The target is a thioesterase domain-containing protein from Penicillium.

Target sequence: MMNSLLQGYRPTFKPHPLGREAESLLLLSPAQQMCYYNGKLFGGYIALLMDRIIADCCKPAVTAYLNTSYLQSVPPTAPILLRAWPDRVEGRKIFLKGSLQIPGKASQDWIEAVKTEALFIGPKDPE

Starting nanobody, numbered sequentially along the chain: DVQLQASGGGSVQAGGSLRLSCVASQNISDFRWMGWYRQVPGSQRERVALIIGDFTQYAGSVEGRFTISRDNAKNSIYLQMNNLKPEDSAVYYCRAILDGDYWGQGTQVTVSS

Computed backbone of the complex, before any changes:
């Protein structure tokens, strides 16, 4: 089931002073185009995608919270650009940001439809 | 490094058609931002067509008249321009966002009334 939900998800990475940034361009198959309300990608599925791109910045850290803001509706057929990057590290606490972007109109490239502020907890240091 | 070569521009009377081509120097992914942009002197470049995978989007001023397409076997994208108007006269550029942001050299389209 998780493989079906992540079909086409293929993250790439760049170095970051606090670890790495992650990015994945995703075009949803018809089976992934989940809408609770007509024409709008399901918010729970969006949260799943945000958790995954953020986790890929900092695995094997685990999610403590995801504060997701839905700024614009996401058409289920639109290509989505998932991005995540670390914001701050305090011991085992890794604070991250995520962004889901869709194509803008006219001369705009990507516009942000969803943003997430997250906390992940890294593993304890081995003794 | 990716090089993009745009071609197919020329002069045509209003109501005519042209087909622009843009050939990439290496394989381009199906799931990358590719598009056609145009610029008249003194103005910013504007996006007229976008293709990402099977997704297409058009500027309102060209919707219904222009069609963007891709042929992965030829590493090419195309812009079919029908019912051309004098307002469509511009230098047309192809763009690809792959591992970087790449632009073609441009091709002039001139539409006379």
């Amino acid at each position: 089931m998780m493989n079906s939900l992540l079909q086409g998800y293929r993250p790439t990475f760049k170095p970051h002073p606090l670890g790495r940034e992650a990015e994945s361009l995703l075009l949803l198959s018809p089976a992934q185009q989940m809408c609770y309300y007509n024409g709008k990608l399901f918010g729970g599925y969006i949260a799943l995608l945000m958790d995954r791109i953020i986790a890929d910045c900092c695995k094997p850290a685990v999610t403590a919270y995801l504060n997701t803001s839905y700024l614009q509706s996401v058409p289920p057929t639109a290509p989505i650009l998932l991005r995540a990057w670390p914001d701050r590290v305090e011991g085992r606490k890794i604070f991250l940001k995520g962004s889901l972007q869709i194509p803008g109109k006219a001369s705009q490239d990507w516009i942000e439809a969803v943003k997430t502020e997250a906390l992940f907890i890294g593993p304890k240091d081995p003794e | 490094d990716v090089q993009l070569q745009a071609s197919g521009g020329g002069s045509v009377q209003a109501g005519g058609s042209l087909r622009l081509s843009c050939v990439a120097s290496q394989n381009i992914s199906d799931f990358r931002w590719m598009g056609w942009y145009r610029q008249v002197p003194g103005s910013q470049r504007e996006r007229v067509a976008l293709i990402i995978g099977d997704f297409t989007q058009y500027a309102g001023s060209v919707e219904g008249r222009f069609t963007i397409s891709r042929d992965n076997a030829k590493n090419s994208i195309y812009l079919q321009m029908n019912n051309l108007k004098p307002e469509d006269s511009a230098v047309y550029y192809c763009r690809a966002i792959l591992d970087g942001d790449y632009w073609g050299q441009g091709t002039q389209v001139t539409v006379s009334s």

All structures and binding effects here are computed, and would need confirming at the bench.

The model suggests that D54E raises the nanobody's affinity for the target. In CDR2, Asp54 only brushes the target's Leu27, and the longer Glu54 finds no steady partner, so any benefit is probably indirect. Elsewhere, the binder's Arg32 gains a salt bridge to the target's Glu23, while its Arg47 and Ile52 settle against the target's Ala106 and Leu25, respectively. This variant becomes the template, the design on which further swaps are made.

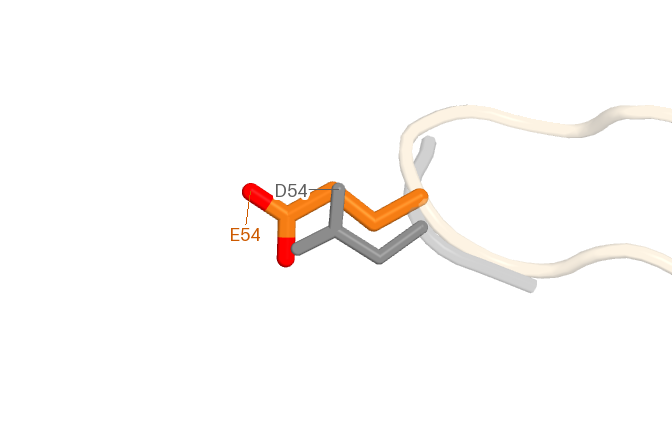
D54E, with the old side chain in gray and the new in orange; target residues, blue in these close-ups, are too distant to appear. Throughout, dashed lines are the polar contacts of just the one model drawn; a bond that most other predictions lack is treated as absent in the text.

It would seem that I52L + F55W + R95E + D99A leaves predicted affinity far lower. The model cannot place this variant reliably. In the template, the binder's Ile52 and Phe55 share a hydrophobic patch around the target's Pro79, and its Arg95 pairs with the target's Asp109, while its Asp99 hardly reaches the target's Lys14. Putting an acid opposite Asp109 is a plausible problem, as is reshaping the hydrophobic pair, but the effects cannot be separated.

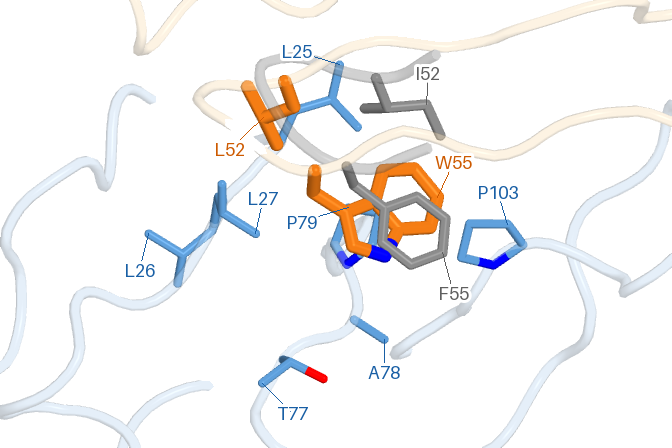
I52L and F55W beside target residues including Leu25, Leu27, Pro79 and Pro103.

Against the template, R32K + I97R + D99I wins on predicted affinity. In CDR1, Lys32 keeps the arginine's contacts with the target's Glu23 and Leu25 and adds a hydrogen bond to its Thr12. In CDR3, Arg97 replaces an idle isoleucine and forms a second salt bridge to Glu23, despite lying near the target's positive Arg83. The binder's Ile99 now rests on the target's Lys14, and the whole pose shifts. Better pairing with this stretch of strand may explain the gain, and all three swaps enter the template.

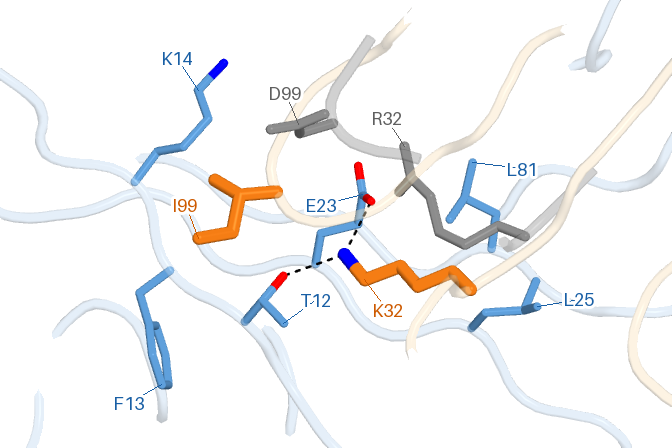
R32K and D99I with target residues including Thr12, Lys14, Glu23 and Leu25.

Put simply, I52P + Y58F + L98K is expected to make the binder stick far less tightly. No dependable pose emerges. The binder's Tyr58 and Leu98 have little contact to lose, whereas its Ile52 lies against the target's Leu25, Leu27 and Pro79. Proline is a suspect, since it shortens that side chain and constrains the CDR2 backbone, but it is not tested alone.

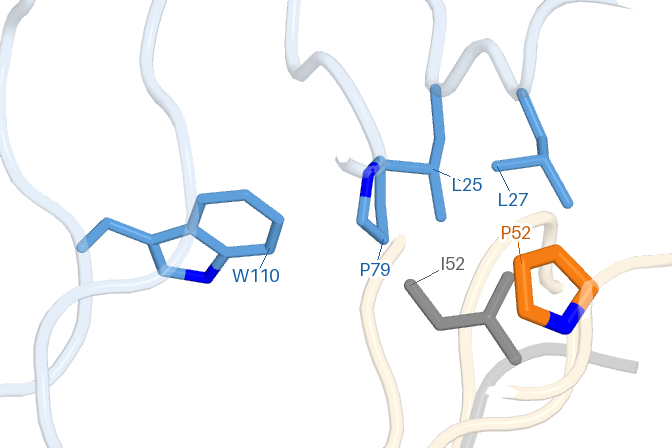
I52P next to the target's Leu25, Leu27, Pro79 and Trp110.

With K32S + L50F + F55W + Y58I, the binder's modelled grip is much worse. The short Ser32 gives up the lysine's bonds to the target's Thr12 and Glu23. The binder's Phe50 still meets the target's Trp110 but loses its Pro103. Binder Trp55 touches the same residues as the phenylalanine, and position 58 stays out of contact. The losses at 32 and 50 look like the likeliest causes.

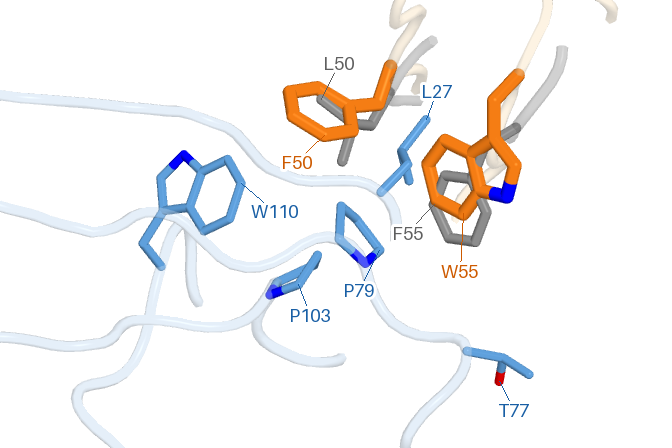
F55W and L50F among the target's Leu27, Thr77, Pro79, Pro103 and Trp110.

For Y58D, the affinity forecast is about level with the template. Neither tyrosine nor aspartate holds a steady target contact from this CDR2 position, which probably explains why such a big chemical change matters so little. The template keeps Tyr58.

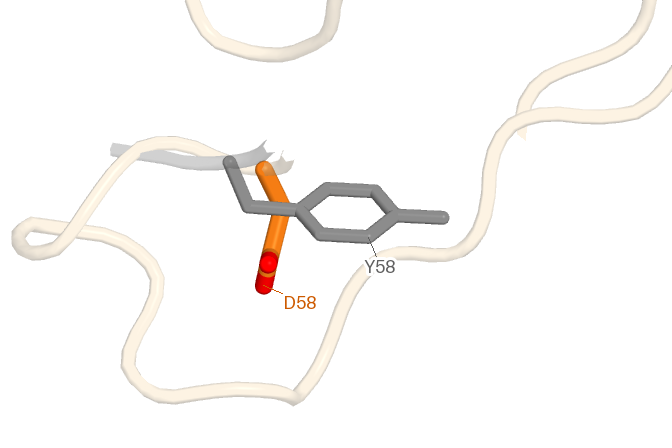
Y58D, with no target residue near enough to draw.

The model suggests that Y58E + R95T + R97G leaves affinity far lower. It finds no convincing pose. The binder has just tolerated an acid at 58, so suspicion falls on its two CDR3 arginines. Replacing them removes the salt bridges from 95 to the target's Asp109 and from 97 to its Glu23, and glycine may also loosen the loop.

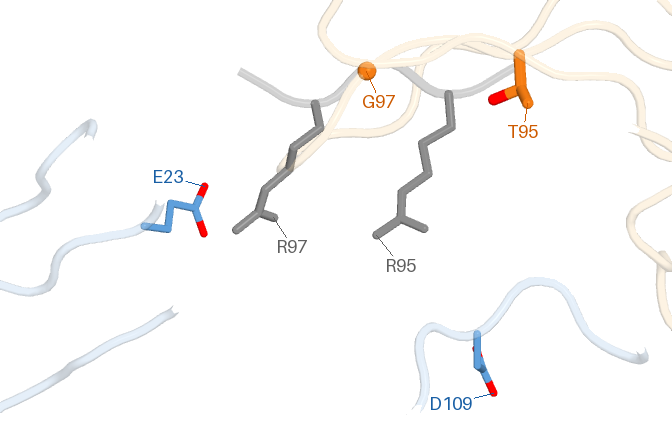
R97G and R95T with the target's Glu23 and Asp109.

S29V + L50R + R95K + L98W would seem to lift predicted affinity. The pose shifts, and the target's Asp109 changes partners: the binder's Lys95 lets go, while its new Arg50 forms the salt bridge and still packs on the target's Trp110. Arginine suits such a spot, offering a charged tip and a long stem that can lie against a ring. The binder's Val29 and Trp98 only graze the target, but its Asp30 gains a salt bridge to the target's Arg10. All four swaps join the template together.

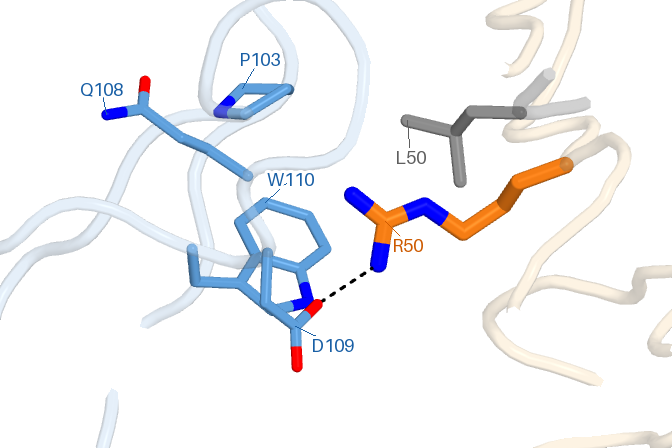
L50R beside the target's Pro103, Gln108, Asp109 and Trp110.

Against this template, R97V loses on computed affinity. Valine has no steady contact where the binder's arginine paired with the target's Glu23. The binder's Asp30 and Lys32 also lose their holds on the target's Arg10 and Thr12, respectively. Arg97 thus appears to steady this side of the interface, which seems to outweigh its closeness to the target's like-charged Lys14.

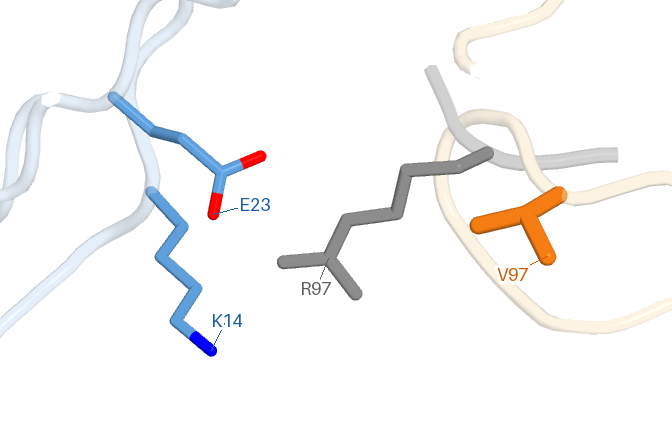
R97V near the target's Lys14 and Glu23.

Put simply, R50L should, by the model's estimate, make the binder stick less tightly. The restored leucine packs on the target's Pro103 and Trp110 but cannot form a salt bridge with its Asp109. The pose shifts, and the binder's Tyr37 hydrogen-bonds to that aspartate instead. Because this reverses just one of the four swaps adopted together, it shows that Arg50 is favored in the current template, probably for its charge.

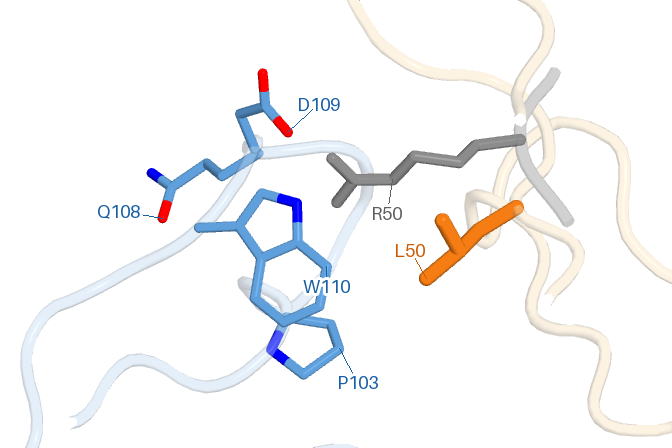
R50L with the target's Pro103, Gln108, Asp109 and Trp110.

With I52E, the binder is predicted to grip far worse. The model has no trustworthy pose for it. The binder's Ile52 sits among the target's Leu25, Pro79 and Trp110, and a carboxylate there would probably have to shed water with no opposite charge to compensate.

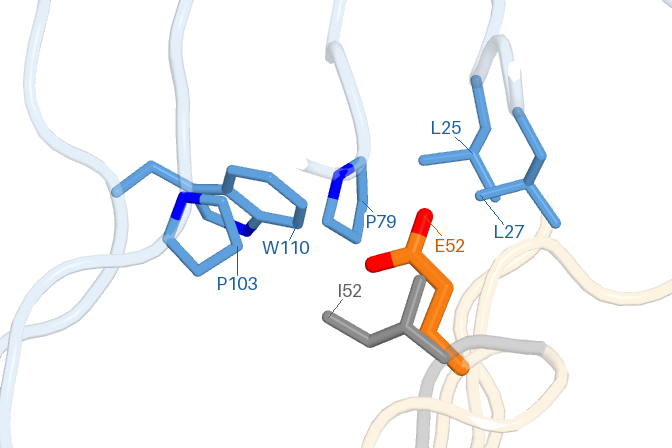
I52E laid onto the template's pose, near the target's Leu25, Pro79 and Trp110.

The affinity forecast for R50T + Y58T + R97K is a steep decline. Again the complex cannot be placed with confidence. Threonine at binder position 50 is short and uncharged, so it cannot reproduce the bridge to the target's Asp109. Lysine at 97 keeps its charge, and Tyr58 has little contact to give up, but neither swap can be cleared on this evidence.

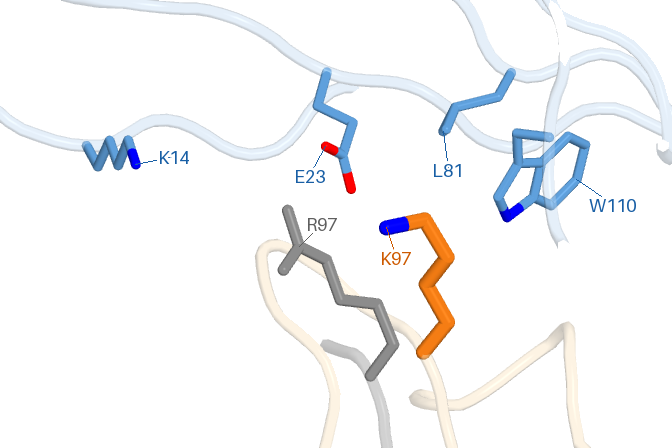
R97K with the target's Lys14, Glu23, Leu81 and Trp110.

The model suggests that R50Q lowers affinity sharply. Glutamine makes only glancing contact with the target's Pro103 and Asp109, losing both the salt bridge and the packing on its Trp110. The pose shifts, and the binder also releases the target's Arg10 and Thr12. Leucine at least keeps the Trp110 contact, which may be why it costs less.

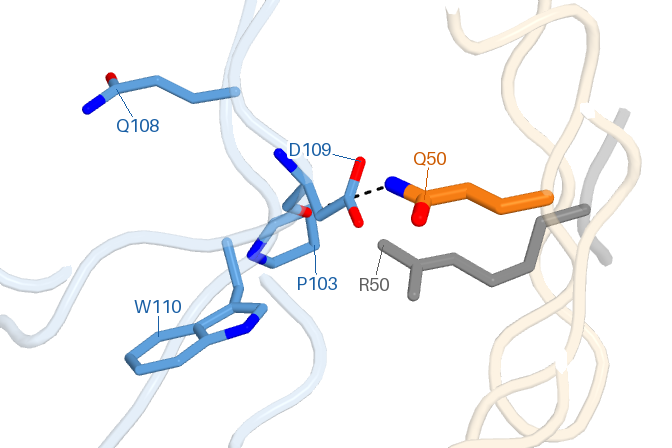
R50Q beside the target's Pro103, Gln108, Asp109 and Trp110.

It would seem that R50L + Q57F + R97I + I99D leaves computed affinity far lower. No reliable pose results. The swaps remove the binder's two arginines that pair with the target's Asp109 and Glu23, the glutamine that hydrogen-bonds to the backbone of its Gly104, and the isoleucine resting on its Thr12. Losing either arginine alone already hurts, so the damage may be cumulative.

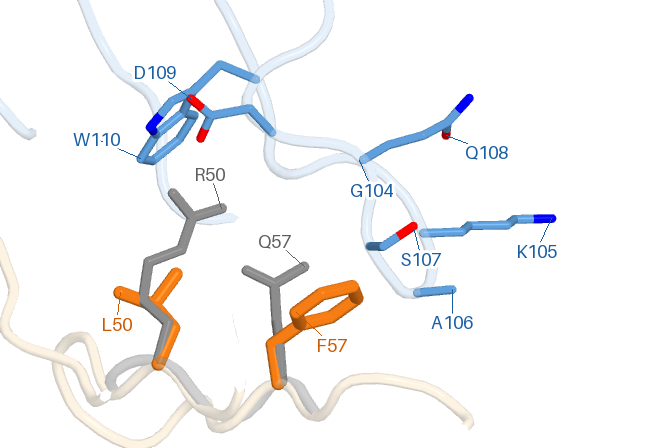
R50L and Q57F laid onto the template's pose, along the target's Gly104 to Trp110.

Against the template, W98N loses on predicted affinity. Both side chains only skim the target's Thr12 and Glu23, so direct contacts hardly explain it. The binder's Lys32 does stop packing on Thr12, hinting that the tryptophan helps position nearby residues.

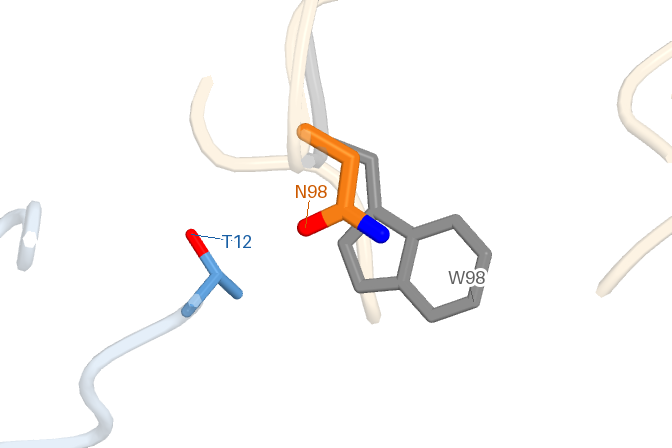
W98N near the target's Thr12.

Put simply, E54D + R97V + I99D is expected to loosen binding. The binder's Asp54 just brushes the target's Leu27, while its Val97 and Asp99 make no lasting contact, giving up the holds on the target's Glu23 and Thr12. Binder Asp30 and Lys32 lose the same contacts as with R97V alone, so that swap may account for much of the decline.

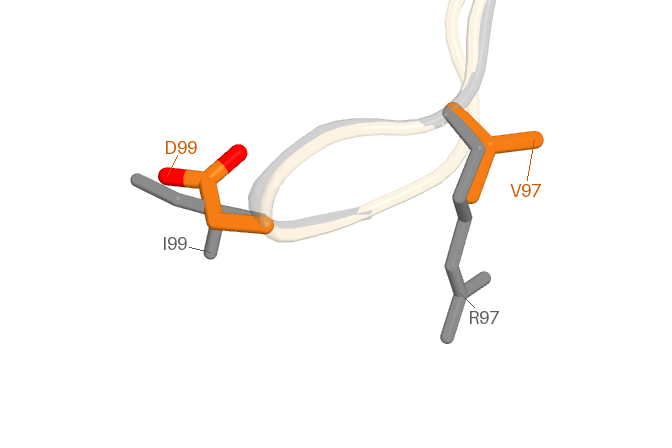
I99D and R97V with the old binder laid onto the new pose, and no target residue close enough to draw.

With I52T, the modelled grip is worse. Threonine still meets the target's Leu25, Pro79 and Trp110, but it is smaller and brings a hydroxyl into a greasy patch. Its branched shape resembles isoleucine and it carries no charge, which may explain why it costs less than glutamate.

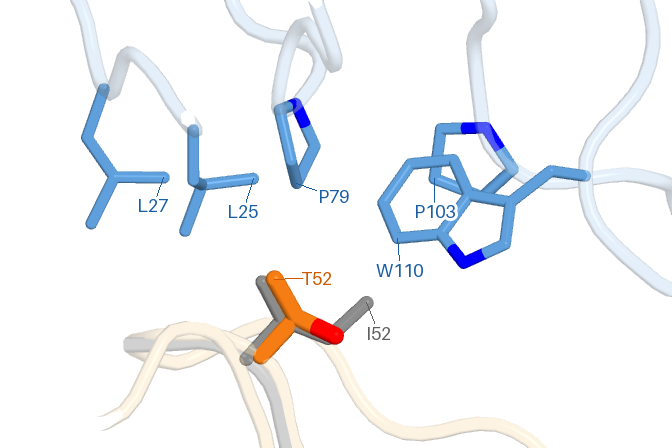
I52T among the target's Leu25, Leu27, Pro79, Pro103 and Trp110.

For I99F, the affinity forecast falls far below the template. The binder's Ile99 touches only the target's Thr12, whereas the ring spreads across its Thr12 to Lys14 and Glu21 to Glu23. Meanwhile, the binder's Arg50 comes off the target's Trp110. The extra bulk may pry the interface out of its preferred fit, a reminder that more contact need not mean a better design.

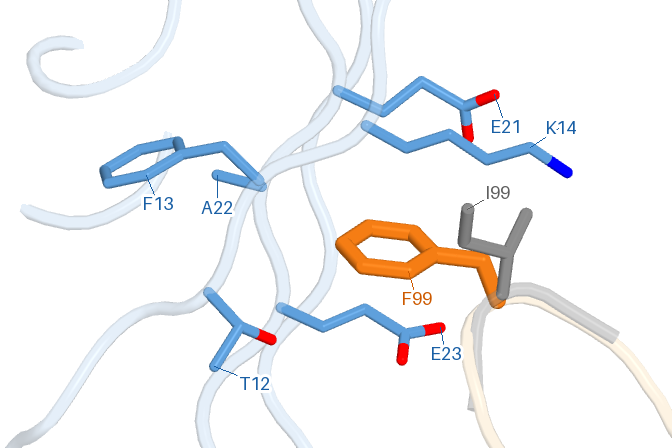
I99F with the old binder laid onto the new pose, beside the target's Thr12 to Lys14 and Glu21 to Glu23.

The best design overall carries S29V + R32K + L50R + D54E + R95K + I97R + L98W + D99I. It is predicted to bind far better than the starting nanobody, with a confidently modelled interface.

Final sequence: DVQLQASGGGSVQAGGSLRLSCVASQNIVDFKWMGWYRQVPGSQRERVARIIGEFTQYAGSVEGRFTISRDNAKNSIYLQMNNLKPEDSAVYYCKARWIGDYWGQGTQVTVSS

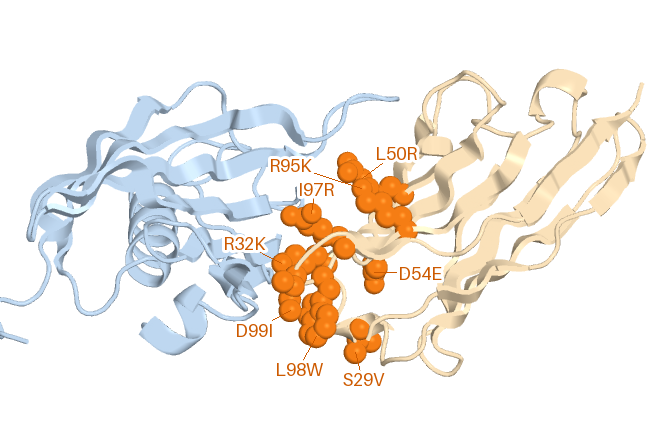
The final complex, with the target in pale blue, the binder in pale orange and the changed side chains as orange spheres.

The predictions favor a binder that meets two target acids with long, positive side chains. The target's Asp109 pairs with the binder's Arg50 and framework Arg47, and its Glu23 with the binder's Lys32 and Arg97. Single swaps support arginine at both 50 and 97, and at 50 the side chain should also lie against the target's Trp110.

The target's Leu25, Pro79, Leu81, Pro103 and Trp110 call for hydrophobic partners, supplied by the binder's Trp33, Ile52 and Phe55. Around the edges, binder Asp30 pairs with the target's Arg10, and binder Arg47 and Gln57 hydrogen-bond to the backbone of the target loop from Gly104 to Gln108, though these contacts are not tested individually. The model also prefers glutamate to aspartate at binder position 54 and tryptophan to asparagine at 98, apparently for indirect reasons.

The changes it disfavors in the binder are neutral replacements at 50 or 97, polar or acidic side chains at 52, and a phenylalanine ring at 99, where the smaller isoleucine fares much better.